# Designing a minibinder for a four-helix bundle protein

The target is a four-helix bundle protein from Bacteroidota.

Target sequence: MKMSNADFNEQLRRRTKDFALKVIFLSNDLPRIESAKILARQLVRSATSVAANFRSACRGRSKAEFFSKICIVVEEADETQFWLEMLQDSNIVTDERISQLHNEISQILAITTTIKHKIQSQQ

Starting binder: NSSDRERRLVRILRRLDRAQDGKEELREMIREDAKNGGLTPETMKLKKKVDEQRDEVFDELDEFFAE

All structures and binding effects described here are computed, and however plausible they seem, none has been measured.

## Along the first helix

What do R27->Y + E63->A, one in each binder helix, do to the starting design? The pair is predicted to be helpful and is carried forward. R27 formed salt bridges with target E75 and E76 but sat near the like-charged target R45. Tyrosine avoids that repulsion, rests against target I72 and hydrogen-bonds to E76. Position 63 has no lasting contact either way, though this variant cannot separate the two mutations.

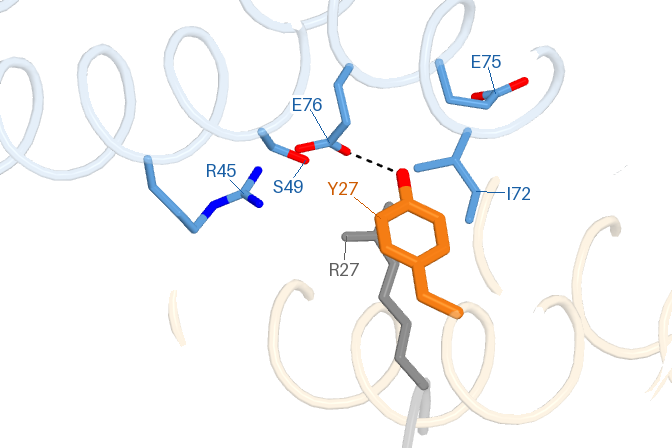
R27->Y near target R45, I72, E75 and E76, with the old side chain gray, the new one orange and target residues blue. In every panel, a dashed line is a polar contact in that particular model; the discussion ignores those that don't recur across predictions.

How does E6->F fare, near the start of the first helix? The calculation disfavors it. Glutamate hydrogen-bonded to target S35, including its backbone. Phenylalanine leans on target E34 but has no polar group to replace those bonds, which probably explains the loss.

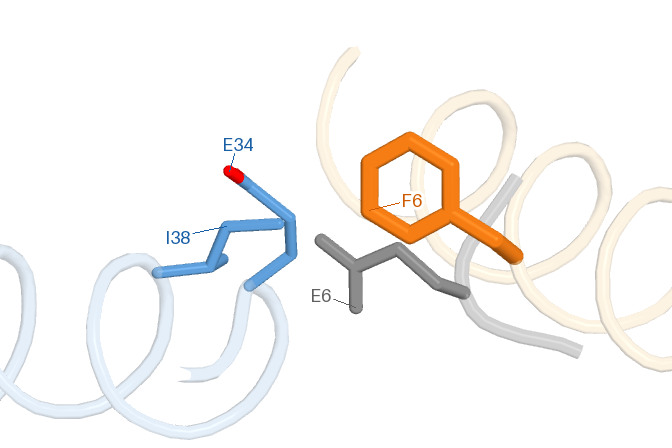
E6->F near target E34 and I38, with the old binder laid onto the new pose.

What about I30->Y + G37->F, late in that helix and in the following loop? They are predicted to be harmless but no help, and are not kept. Y30 trades contact with target S68 for C71, I72 and a hydrogen bond to E75. F37 reaches target K63, A64, I119 and Q123, where glycine had no lasting contact. The added contacts do not explain the unchanged result.

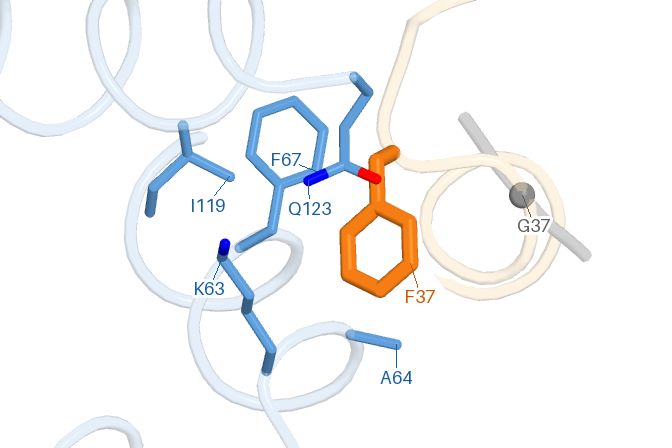
G37->F near target K63, A64, I119 and Q123, with the old binder laid onto the new pose.

How do E6->Y + D51->Q compare? Predicted binding stays about level, and neither is adopted. Tyrosine hydrogen-bonds to the backbone of target E34 and S35, perhaps standing in for glutamate. Q51, in the second helix, removes a like-charge pairing with target E75, while binder L9 and V10 lose contact with S35.

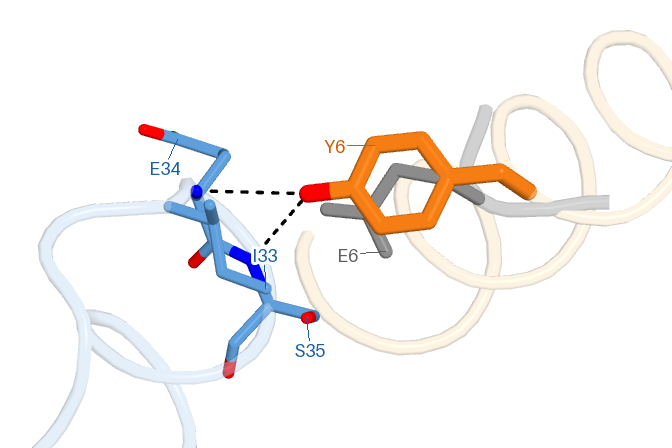
E6->Y beside target I33, E34 and S35.

What happens with E6->S? This mutation is predicted to weaken binding. Serine holds no lasting target contact, and binder V10 slips off target S35. Being polar seems insufficient here: the side chain probably also needs the length to reach its partner.

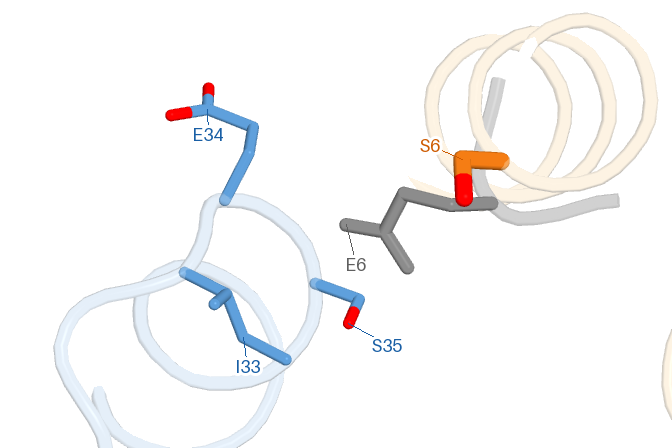
E6->S beside target I33, E34 and S35.

## Across both helices

What follows from D17->L + F58->Y, midway along the first helix and late in the second? The calculation favors the pair, giving a new best design so far. D17 had a salt bridge with target R41 and a hydrogen bond to Q42, whereas leucine simply lies against Q42. Y58 keeps phenylalanine's contact with target F82 but loses W83. Burying leucine may cost less than stripping water from aspartate, but neither mutation is tested alone.

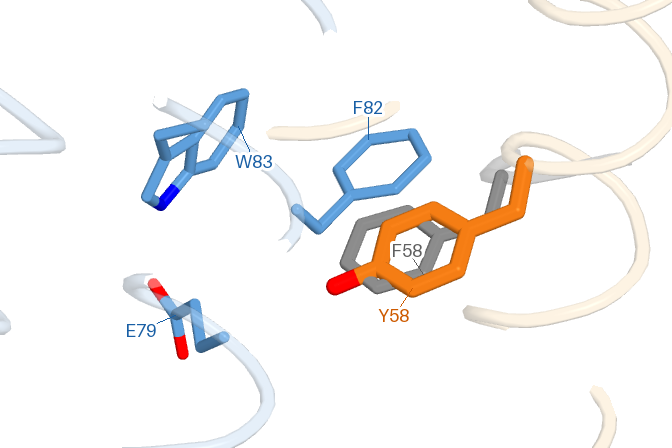
F58->Y near target E79, F82 and W83.

And E6->F + R31->S, at opposite ends of the first helix? This variant is expected to be a much weaker binder. E6 hydrogen-bonded to target E34 and S35, while R31 only grazed target K69 and I72. The new complex cannot be modelled reliably, so its contacts are unknown, although E6->F was already disfavored alone.

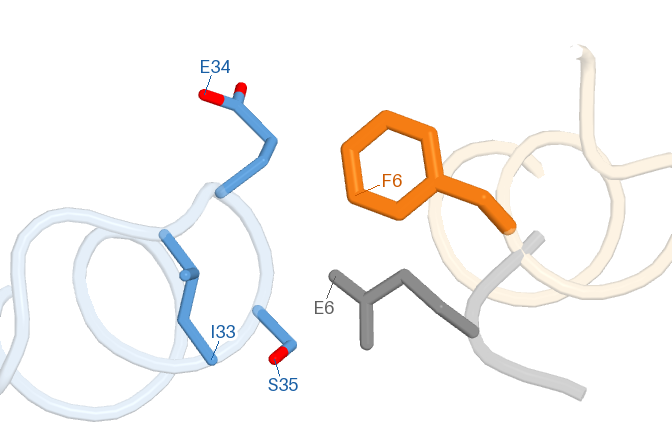
E6->F with target I33, E34 and S35.

What does the reversal Y27->R do? It is predicted to be very harmful. Arginine forms a salt bridge with target E76 but gives up the ring's contacts with I72 and E75, and binder I30 leaves target S68. Even beside acidic residues, a broad ring seems to suit this surface better than a positive charge.

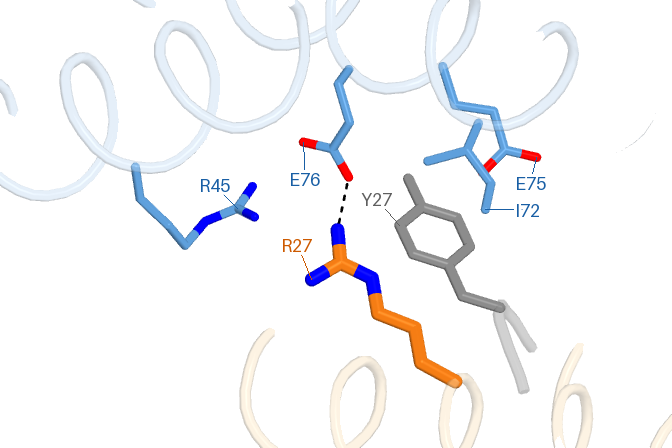
Y27->R near target R45, I72, E75 and E76.

How does Y58->R fare in the second helix? It is predicted to strengthen binding greatly and joins the best design so far. Arginine retains tyrosine's contact with target F82 and adds a salt bridge to D78. Binder L16 also gains target F82, and L17 gains W83. A long chain with a charged tip plausibly suits an aromatic patch bordered by acids.

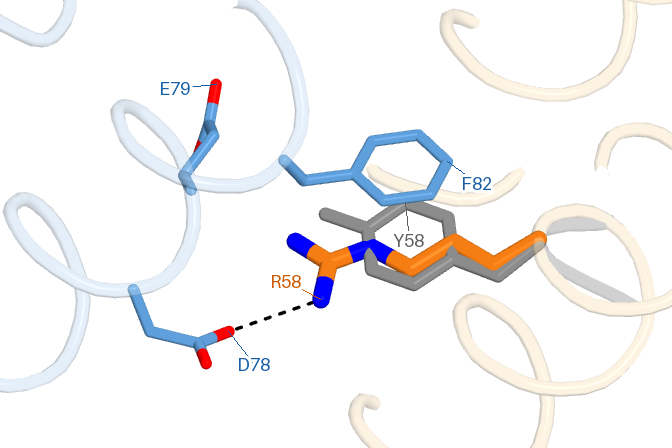
Y58->R near target D78, E79 and F82.

What comes of R14->Y + A34->V, both in the first helix? The calculation disfavors them. Y14 still touches target I38, but the salt bridge to E34 becomes a hydrogen bond. Valine presses on target A64 and S68, which alanine only brushed. The lost charge pair or the added bulk could be responsible.

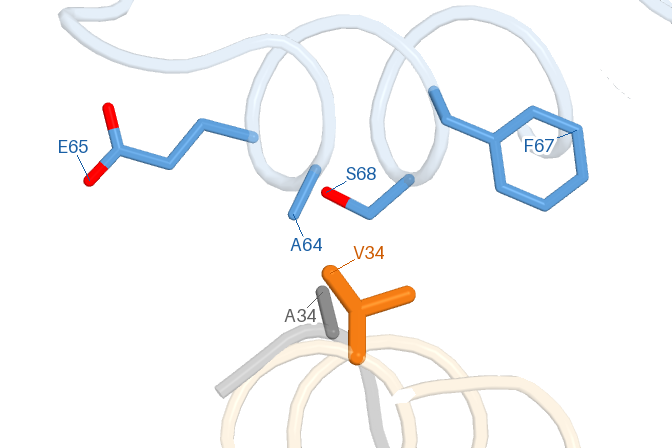
A34->V near target A64, E65 and S68.

What of Y27->R + Q53->M, one in each helix? A much weaker binder is expected. R27 pairs with target E75 and E76 but loses I72, and binder L16 and L17 part from target F82 and W83. Position 53 has no lasting contact before or after, so suspicion falls on losing tyrosine.

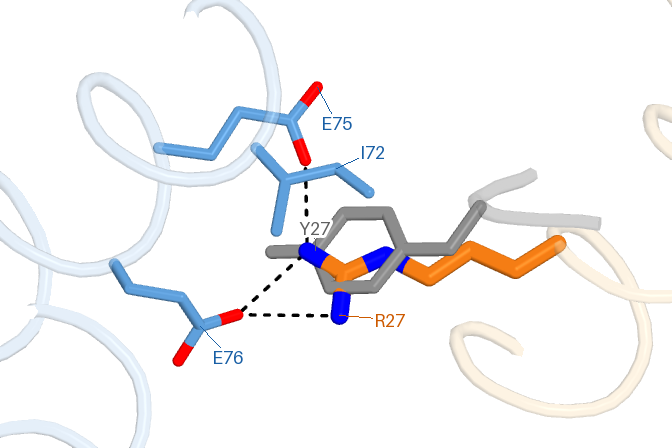
Y27->R beside target I72, E75 and E76.

And Y27->R alone, now that R58 is present? It is again strongly disfavored by the calculation. Arginine touches target I72 and pairs with E75 and E76, but lies near R45, while binder I30 and L39 lose target S68 and F67. Tyrosine may help seat this whole end of the binder.

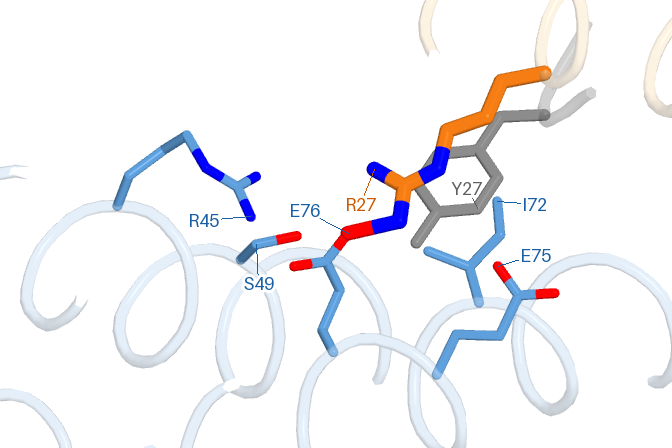
Y27->R among target R45, I72, E75 and E76.

Where does L17->K lead? It is predicted to be harmful. Leucine nestled against target Q42 and W83, while lysine loses both and brings its positive charge close to target R41. Lost packing and repulsion probably both contribute.

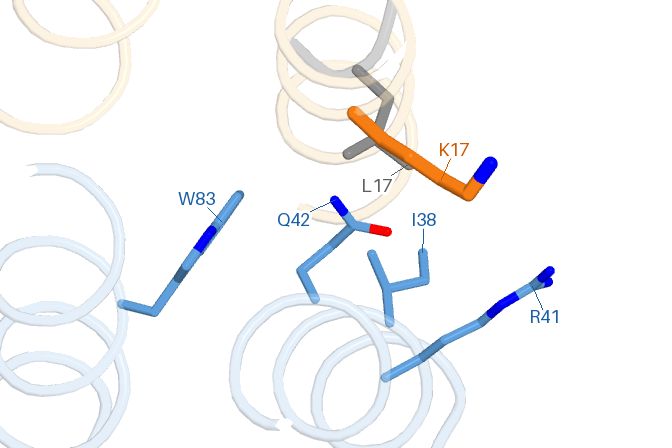
L17->K near target R41, Q42 and W83.

How do L13->D + K23->R, also in the first helix, compare? The calculation is indifferent, and they are set aside. D13 keeps leucine's contact with target I38, loses S35 and L39, and gains a salt bridge with R41. R23 retains lysine's bridge to target E79 but not E76. Binder E6 also leaves target S35, so gains and losses may cancel.

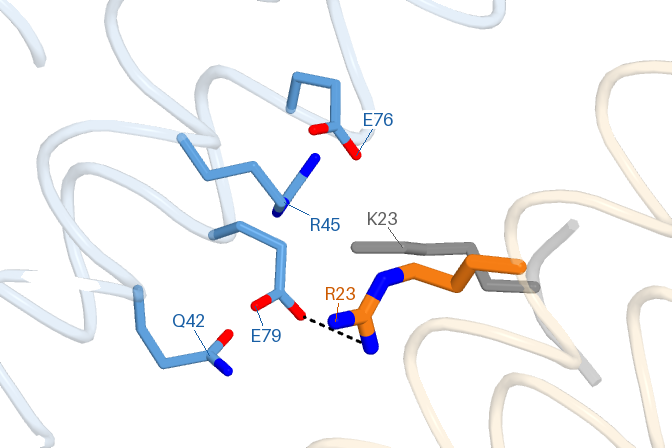
K23->R near target R45, E76 and E79.

What is the effect of R14->E + A34->E? Together they are predicted to weaken binding. The charge reversal at binder position 14 removes the salt bridge to target E34 and most contact with I38. The new glutamate at binder position 34 meets target S68. Both disfavored variants at these positions change the same two residues, so the blame cannot be divided.

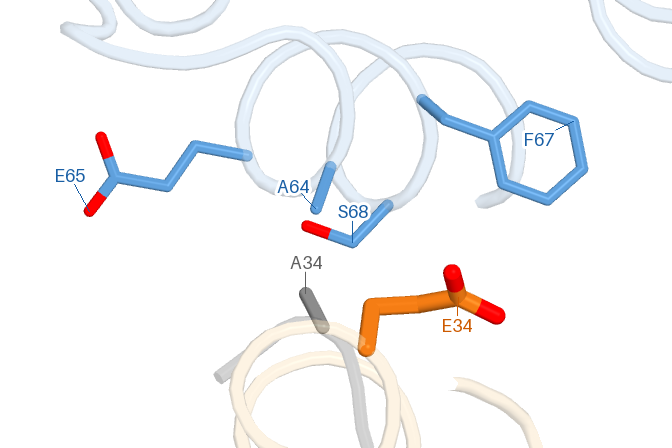
A34->E near target A64, E65 and S68.

## The second helix and its neighbors

What do R58->W + F65->Y do near the binder's C-terminus? They are predicted to be very harmful. Tryptophan touches target E79 and F82 but forfeits the salt bridge to D78. Y65 keeps phenylalanine's contacts with target M86 and S90 but loses D89. Losing arginine is a likely cause, given its earlier advantage over another aromatic residue.

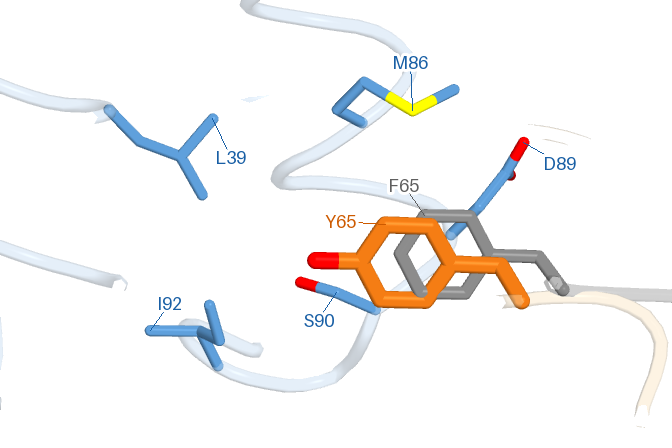
F65->Y near target M86, D89 and S90.

What about Y27->E + R54->K, one in each helix? The calculation strongly disfavors this variant. K54 preserves arginine's salt bridge with target E75. E27, however, loses tyrosine's packing and hydrogen bond and places a negative charge beside target E76, making it the likelier cause.

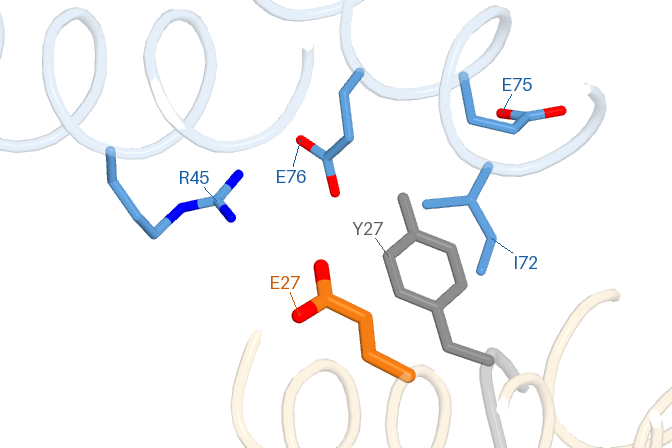
Y27->E near target R45, I72, E75 and E76.

How do L16->G + F65->L fare, again one in each helix? This variant is expected to be a stronger binder and is kept. Glycine gives up nearly all of leucine's contact with target F82 and W83, and L65 retains target D89 and S90 but not M86. Binder L9 now reaches target S90 and I92, and L13 reaches M86. Smaller side chains may let the helices settle differently, even though R58 loses its bridge to target D78.

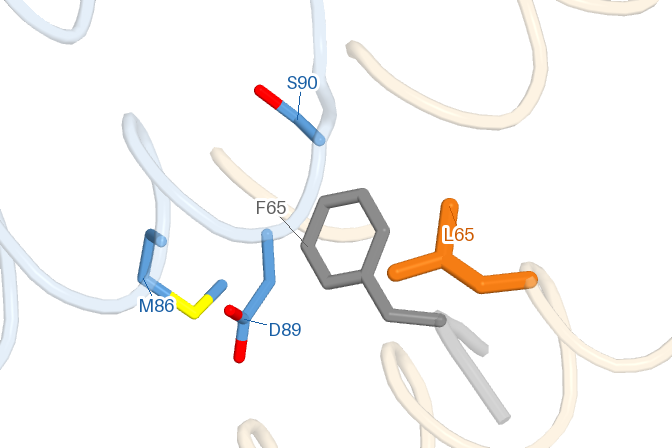
F65->L beside target M86, D89 and S90.

## What this target wants

The best design overall carries L16->G + D17->L + R27->Y + F58->R + E63->A + F65->L and is predicted to bind far more strongly than the start.

Final binder: NSSDRERRLVRILRRGLRAQDGKEELYEMIREDAKNGGLTPETMKLKKKVDEQRDEVRDELDAFLAE

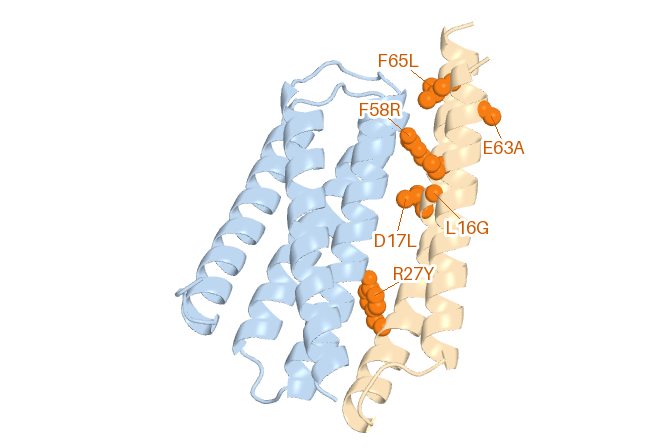
The final complex, with the target pale blue, the binder pale orange and side chains that differ from the start as orange spheres.

The predictions most clearly favor tyrosine at binder position 27, against target I72, E75 and E76, and arginine at 58, near the target's acidic residues. In the final model R58 pairs with target D89, while binder R54 covers target D78 and F82.

They also favor a long hydrogen-bonding side chain at binder position 6, facing target E34 and S35, and leucine at 17, against target I38, Q42 and W83. With less certainty, since they rest on paired mutations, they favor keeping R14 and A34 and using smaller residues at 16 and 65.

The calculations argue against arginine or glutamate at binder position 27, lysine at 17, phenylalanine or serine at 6, and aromatic replacements for R58. Extra contacts around the binder's loop bring no predicted gain in themselves.